# Side-chain swaps at the interface of a nanobody and a D-alanyl carrier protein

Target, the D-alanyl carrier protein from Bacillota: MREKILDILCQVCGSEEIRENPDVELYETGLLDSFGTVQLLVAIEEELHMAIPISEIDREMWATPHKIIKFIEERR

Starting nanobody: QVQLQESGGGLVQAGGSLRLSCAASGNSRELRLLGWYRQAPGKEREFVAAISSSGITAYADSVKGRFTISRDNAKNTVYLQMNSLKPEDTAVYYCASYGRLYWGQGTQVTVSS

Backbone model:
Amino acid sequence: MREKILDILCQVCGSEEIRENPDVELYETGLLDSFGTVQLLVAIEEELHMAIPISEIDREMWATPHKIIKFIEERR
Amino acid sequence: QVQLQESGGGLVQAGGSLRLSCAASGNSRELRLLGWYRQAPGKEREFVAAISSSGITAYADSVKGRFTISRDNAKNTVYLQMNSLKPEDTAVYYCASYGRLYWGQGTQVTVSS
């Protein structure tokens, strides 16, 4: 699960540094924006078979790779 | 390969409306997400709106309530309905695909006061 999520994040953000820094601030650094957020939701639905409504996305809860991984693992 | 072609730009007075189109063709995986960015002279390219093939949408705060994105999956065409246009919306509008690897050539929108 965690490895798949990291693969998706690296592809969406265009950066392999995410694997080495799971606490990087994705929105504040510009690694992720609203387009990238929808791109993540699309990839998560396709690869993990999990449909997450965009209304449930909170920038604080999705601020870092670690938080995104935790969010997804807790929802299944 | 993905091809993206924008159309519908033009000159409009403040308060007016325009509808942009982005005709997309190519690999269906790259077309799972289509969206709009814009770039005004001297500024960085900024996100405007995006829509997935399943209908997930997102908008920049600056355009919420004024712009509506939609798509016709049968035609792989995305539309941006722009209402209540302001001079600040003046920019070249670009269509982008999943991964932002492919971009259209842009269509100029000019809003006069």
């Amino acid at each position: 699960m965690r490895e798949k999520i990291l693969d998706i994040l690296c592809q969406v953000c265009g950066s392999e540094e995410i694997r080495e820094n799971p606490d990087v601030e994705l929105y504040e650094t510009g690694l992720l924006d609203s387009f990238g957020t929808v791109q993540l939701l699309v990839a998560i639905e396709e690869e993990l078979h999990m449909a997450i409504p965009i209304s449930e996305i909170d920038r604080e809860m999705w601020a870092t790779p670690h938080k995104i991984i935790k969010f997804i693992e807790e929802r299944r | 390969q993905v091809q993206l072609q924008e159309s519908g730009g033009g000159l409009v007075q403040a308060g007016g409306s325009l509808r942009l189109s982005c005709a997309a063709s190519g690999n269906s995986r790259e077309l799972r997400l289509l969206g709009w960015y814009r770039q005004a002279p001297g500024k960085e390219r900024e996100f405007v709106a995006a829509i997935s093939s399943s209908g997930i949408t997102a908008y920049a705060d600056s355009v919420k309530g004024r712009f509506t994105i939609s798509r016709d999956n049968a035609k792989n065409t995305v539309y941006l309905q722009m209402n209540s246009l302001k001079p600040e919306d003046t920019a070249v509008y670009y269509c982008a695909s999943y991964g932002r690897l492919y971009w259209g050539q842009g269509t100029q929108v000019t809003v006069s006061s």

The starting nanobody sat on a largely helical face of the target. Target F35 was surrounded by binder L33, Y37, F47, A50 and R100, while target V38, L41, V42 and I54 offered further nonpolar surface beside the polar Q39. Two acidic target residues formed salt bridges, D33 with binder R100 and E46 with binder R29 and R32. Numbering is sequential along each chain and follows no antibody scheme.

All structures and binding effects described here were computed, and none was measured. Each mutant was built on the best design so far, the incumbent, and compared with it.

## The nonpolar patch and the acidic edge

The first mutant carried I56->F in CDR2, where the isoleucine had rested against target V38, L41 and I54. The change seemed to hurt predicted binding severely. No reliable pose emerged, so it can only be inferred that a rigid ring suited this patch less well than a smaller, branched chain.

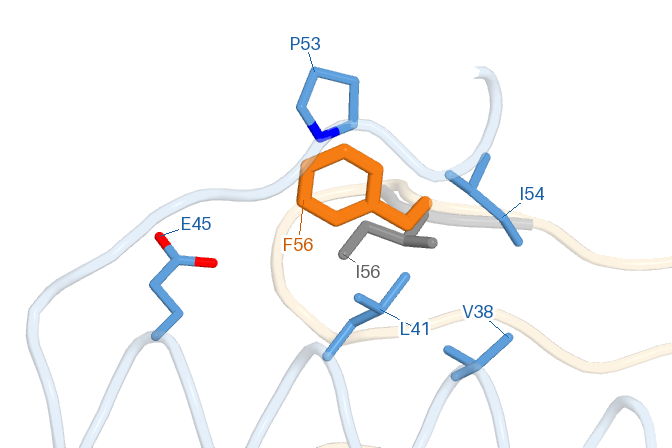
I56->F laid onto the incumbent's pose, with the old side chain gray, the new one orange, and target V38, L41 and I54 blue. Only one of the repeated predictions is pictured each time, with dashes for its possible hydrogen bonds; the description keeps to bonds found in a majority of the models.

The next mutant combined L34->I in CDR1 with A96->L and Y98->M in CDR3. Binder L34 and A96 had only grazed target F35, whereas Y98 had lain against target Q39 and V42. Engineered into the incumbent, the swaps roughly preserved modelled binding, and they were not kept. Binder L96 packed against F35, M98 retained the tyrosine's partners, and I34 made no lasting contact. The extra packing evidently brought no net benefit in this combination.

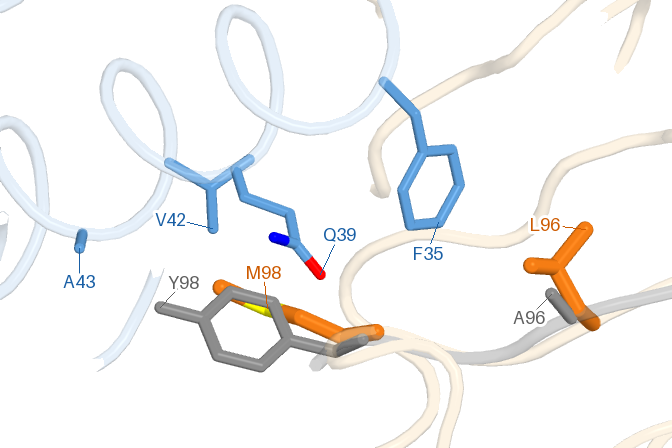
Y98->M and A96->L with target F35, Q39 and V42.

In CDR1, R29->K altered one of the two arginines paired with target E46. Judged against the incumbent, the mutant's predicted hold was neither firmer nor looser, and R29 stayed. The lysine had no stable target contact, which suggested that this salt bridge contributed little.

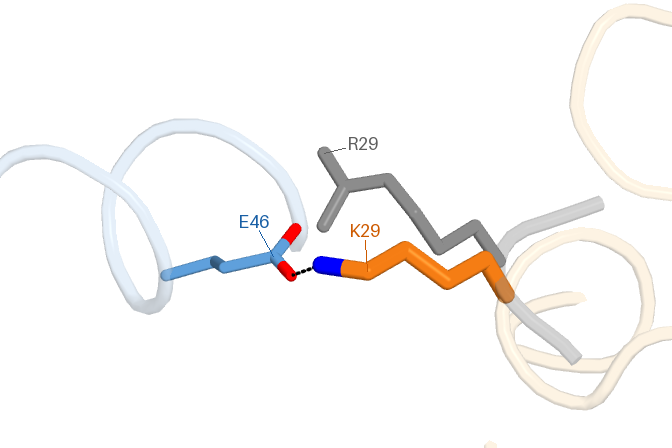
R29->K with target E46.

Y98->M was then made alone, removing the ring that had covered target Q39 and V42. Its computed consequence for complex formation was a loss. The mutant could not be placed with confidence. Methionine was apparently a poorer occupant than tyrosine, and L34->I, A96->L or both may have offset that cost in the earlier combination.

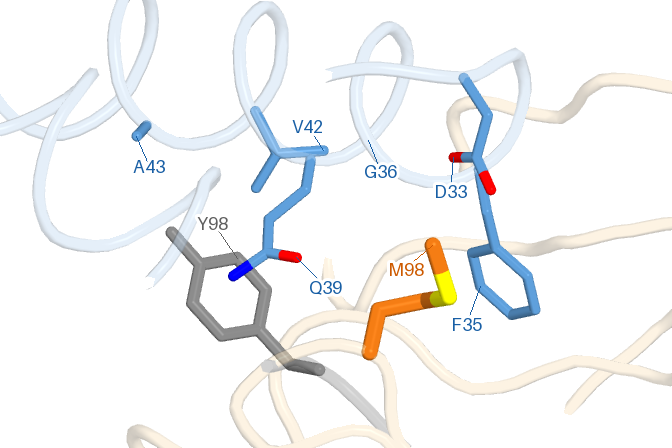
Y98->M with target Q39, V42 and their neighbours.

R32->Q replaced a CDR1 arginine that had leaned on target V42 and E46 and formed a salt bridge with the latter. The swap appeared to weaken predicted binding. Glutamine only brushed those two residues, probably because it lacks both the reach and the charge of arginine. Of the binder's two arginines at E46, R32 therefore looked the more important.

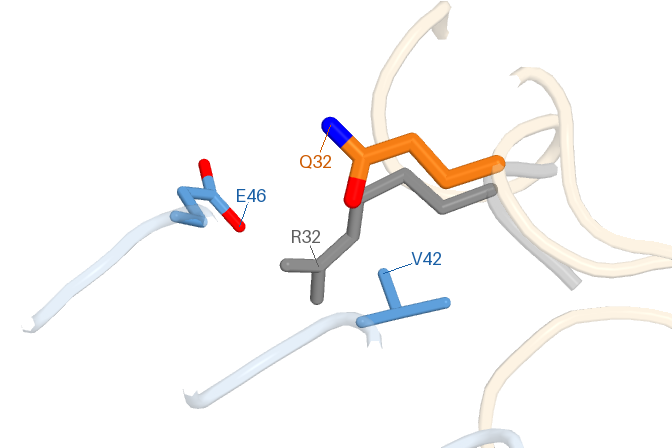
R32->Q with target V42 and E46.

## The surface around target F35 and V38

One mutant joined L33->F, L34->S and I56->A. Binder L33 had nestled among target F35, V38 and Q39, L34 had skimmed F35, and I56 had met V38, L41 and I54. Together the swaps greatly loosened modelled binding, and no dependable pose remained. Crowding at position 33 and lost nonpolar surface at position 56 were both plausible, but neither could be separated from the effect of the serine.

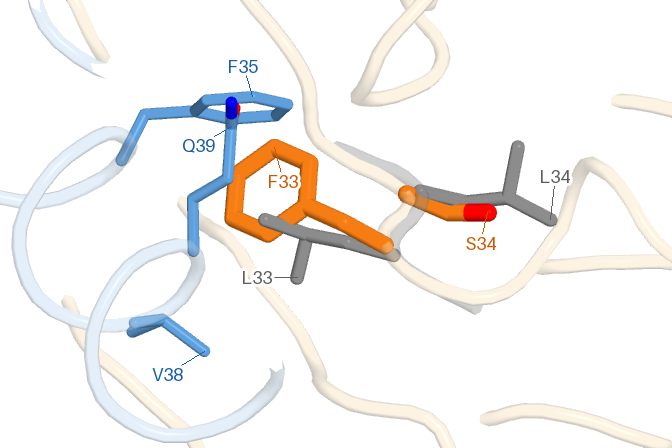
L33->F and L34->S laid onto the incumbent's pose, with target F35, V38 and Q39.

L34->Y was paired with S52->D in CDR2. The old residues had made only glancing contact, the leucine with target F35 and the serine with target V38 and V42. The predicted hold was far looser than the incumbent's, and the binding geometry was uncertain. A carboxylate beside two valines would be costly to strip of water, although the bulk of the tyrosine could equally have been responsible.

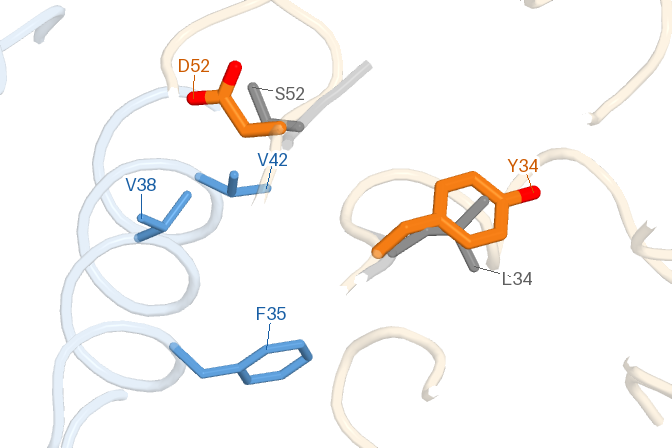
S52->D and L34->Y superimposed on the incumbent's pose, with target F35, V38 and V42.

## CDR3 and the flank of CDR2

A58->S and G99->Y came next. Binder A58 had lightly touched target S34, V38 and I54, and the backbone of G99 had formed a hydrogen bond with target Q39. The computed result was a gain in binding, and this mutant became the incumbent.

Binder S58 kept the same marginal contacts, while Y99 reached target Q11. The glycine's bond to Q39 disappeared, but binder Y98 gained two hydrogen bonds with that residue and R100 gained one. These changes pointed to a better seated CDR3, although neither swap was tested alone.

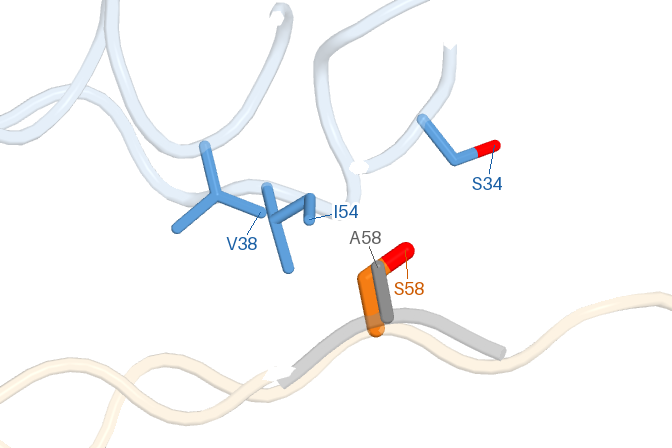
A58->S with target S34, V38 and I54.

The following mutant carried R32->S, Y98->N and Y99->L. Binder R32 had engaged target V42 and E46, Y98 had contacted Q39 and V42, and Y99 had rested on Q11. The combination seemed to damage predicted binding badly and gave no credible pose. Removing a salt bridge and two aromatic rings at once probably cost too much, in keeping with the earlier single swaps at positions 32 and 98.

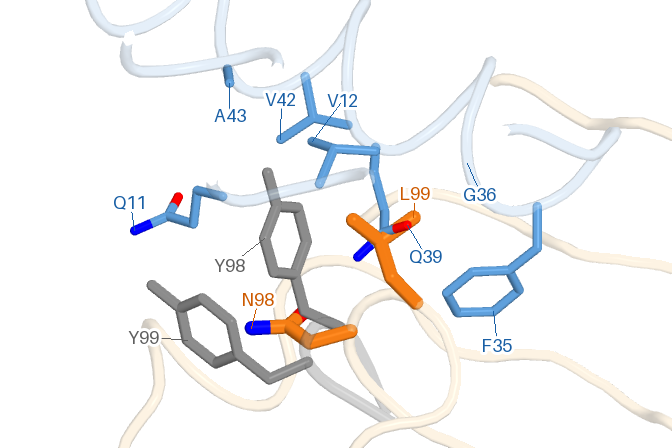
Y98->N and Y99->L laid onto the incumbent's pose, with target Q11, Q39 and V42.

I56->F was repeated in the new background, where the isoleucine still met target V38, L41 and I54. Introduced into this incumbent, it loosened modelled binding, though less drastically than before. The ring kept V38 and I54 but lost L41, and binder R100 gained a hydrogen bond to the backbone of target V12. The larger side chain thus reached less of the patch, suggesting that shape mattered more here than size.

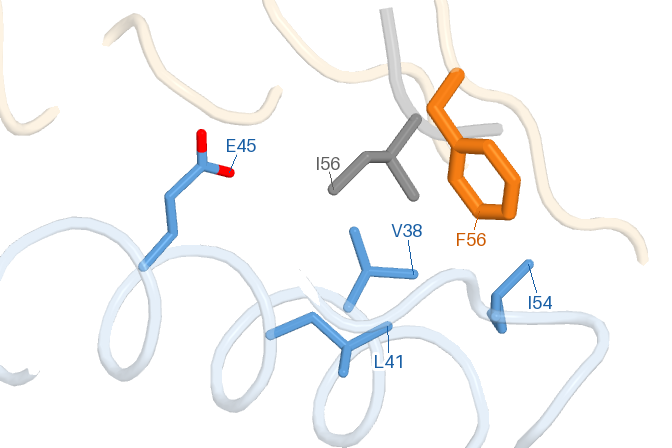
I56->F with target V38, L41, E45 and I54.

S97->W replaced a CDR3 serine that had been in faint contact with target F35. Against the incumbent, the expected hold was much weaker. No trustworthy pose was available to explain this, but so large a ring may have distorted the loop that presents binder Y98 and Y99.

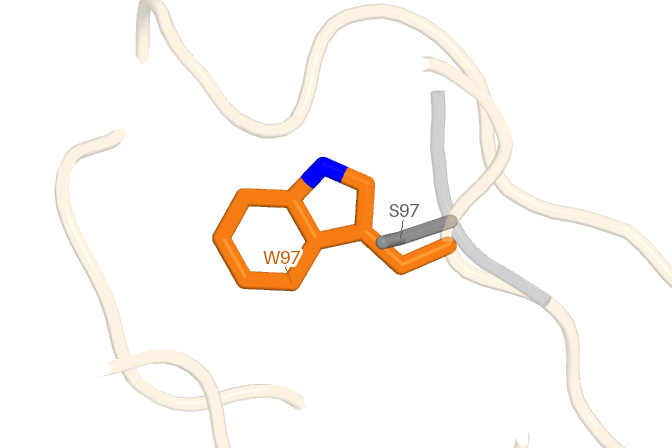
S97->W, with no target residue near enough to be drawn.

## CDR1 and CDR3 around target Q39

L33->V, L34->M and T57->I were introduced together. Binder L33 had packed against target F35, V38 and Q39, L34 now had no persistent contact, and T57 had grazed target I54. The predicted effect on complex formation was a gain, and all three swaps passed into the incumbent.

Binder V33 kept the leucine's partners and added target V42, while M34 and I57 only brushed F35 and I54, respectively. Elsewhere, binder Y37 settled against target D33, and Y99 met target V12 and formed a hydrogen bond to the backbone of target L31. Binder Y98 gave up its hydrogen bonds with Q39 and its packing against V42. The shorter valine may have let the surfaces fit more closely, but its share of the gain was not isolated.

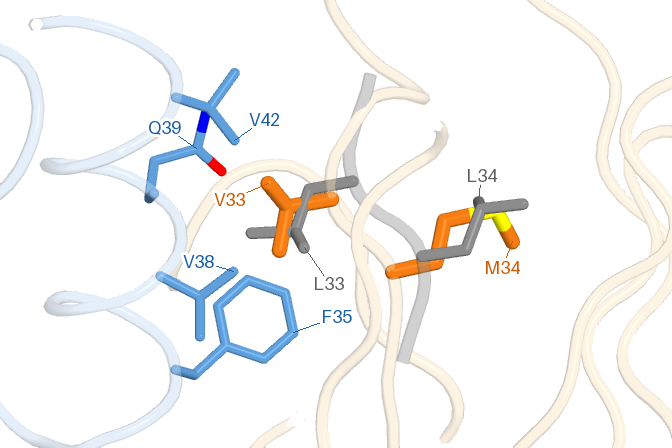
L33->V and L34->M with target F35, V38, Q39 and V42.

In CDR3, Y98->E was combined with L101->R. The tyrosine had still lain against target Q39, and the leucine had lacked a regular partner. The pair seemed to hurt computed binding. Binder E98 stayed on Q39, and R101 found no steady contact. Binder Y99 regained target Q11, and R100 engaged target D33 and F35. However, Y37 lost its packing with D33, A96 its packing with F35, and Y99 its bond to the L31 backbone. One or both swaps had apparently shifted the interface to a less favourable arrangement.

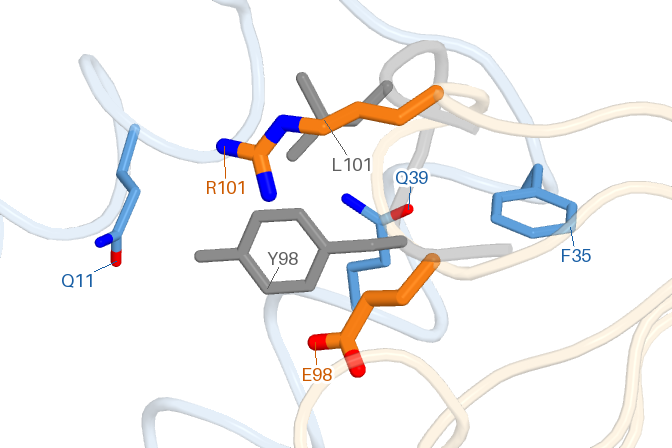
Y98->E and L101->R with target Q11, F35 and Q39.

R29->A shortened a binder arginine that by now only skirted target E46 and E47. The swap left predicted binding about the same and was not adopted. Alanine made no consistent contact, supporting the inference from lysine that this position was dispensable.

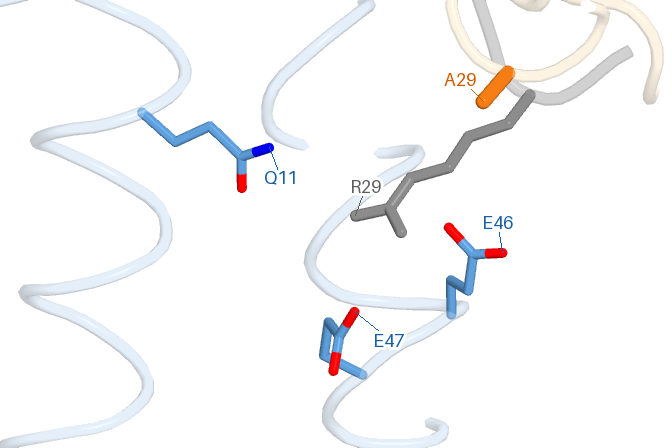
R29->A with target Q11, E46 and E47.

Another mutant united R29->A, Y98->E and L101->R, replacing the arginine near target E46 and E47, the tyrosine on target Q39 and the unengaged leucine. Its modelled hold was looser than the incumbent's. The contacts shifted just as they had with the two CDR3 swaps, and binder A29 found no partner, so the alanine probably played little part.

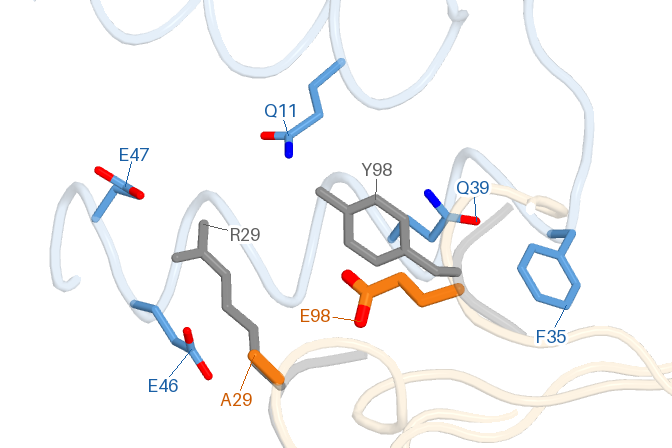
Y98->E and R29->A with target Q39, E46, E47 and nearby residues.

## The F35 pocket and the Q11 rim

A50->Q and S52->A changed two small CDR2 residues. Binder A50 had sat directly against target F35, and S52 at the fringe of target V38 and V42. The computed consequence was a large loss of binding, with no well-defined pose. A longer, polar glutamine may have taken up the room that F35 needed, although a role for S52 could not be excluded, since both mutants lacking it fared poorly.

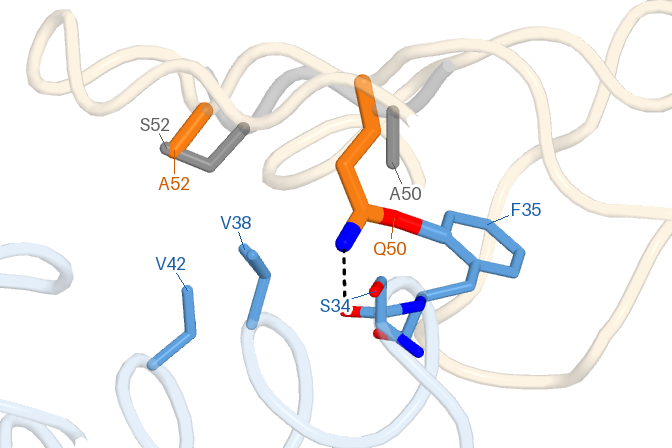
A50->Q and S52->A laid onto the incumbent's pose, with target S34, F35, V38 and V42.

L101->R was also made alone, at a position where leucine had no sustained target contact. The change appeared to help predicted binding, and the mutant became the incumbent. Binder R101 merely grazed target Q11, so its direct contacts did not explain the gain, though a positive charge may suit this acidic target. The result also implicated Y98->E in the two losses where these swaps had occurred together.

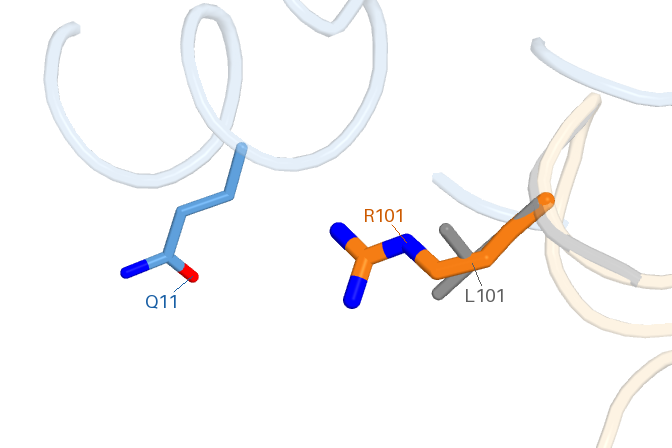
L101->R with target Q11.

## The whole interface

The best design carried L33->V, L34->M, T57->I, A58->S, G99->Y and L101->R. It had a confidently modelled interface and was predicted to bind far better than the starting nanobody.

Final nanobody: QVQLQESGGGLVQAGGSLRLSCAASGNSRELRVMGWYRQAPGKEREFVAAISSSGIISYADSVKGRFTISRDNAKNTVYLQMNSLKPEDTAVYYCASYYRRYWGQGTQVTVSS

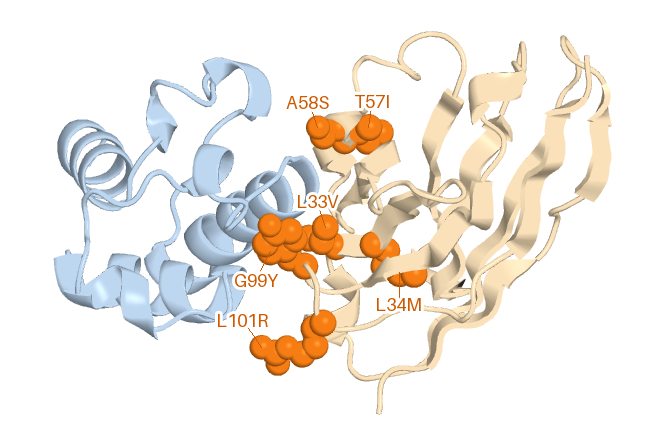
The whole final complex, with the target pale blue, the binder pale orange and the side chains that differ from the start as orange spheres.

The predictions favoured a binder that enclosed target F35 with aromatic framework residues, Y37 and F47, and small nonpolar ones, V33, A50 and A96. Branched aliphatic side chains suited the adjoining patch, with binder V33 on target V38 and V42 and binder I56 on target V38 and I54. At target E46, a long, positive side chain was preferred at binder position 32, whereas position 29 tolerated both replacements.

In CDR3, the predictions favoured two tyrosines. Binder Y98 rested on target Q39, and Y99 ultimately lay among target V12, L31, L32, D33, F35, G36 and Q39, forming hydrogen bonds to the backbone of the L31 to D33 loop. Binder R100 held the same loop at G30 and L31, and arginine was preferred to leucine at position 101.

The swaps predicted to be worth avoiding were phenylalanine at binder position 56, tryptophan at 97, glutamine at 32, and methionine or glutamate at 98. Larger side chains at 33 and 50 and an acidic one at 52 were also suspect, although the evidence against them came only from combined swaps.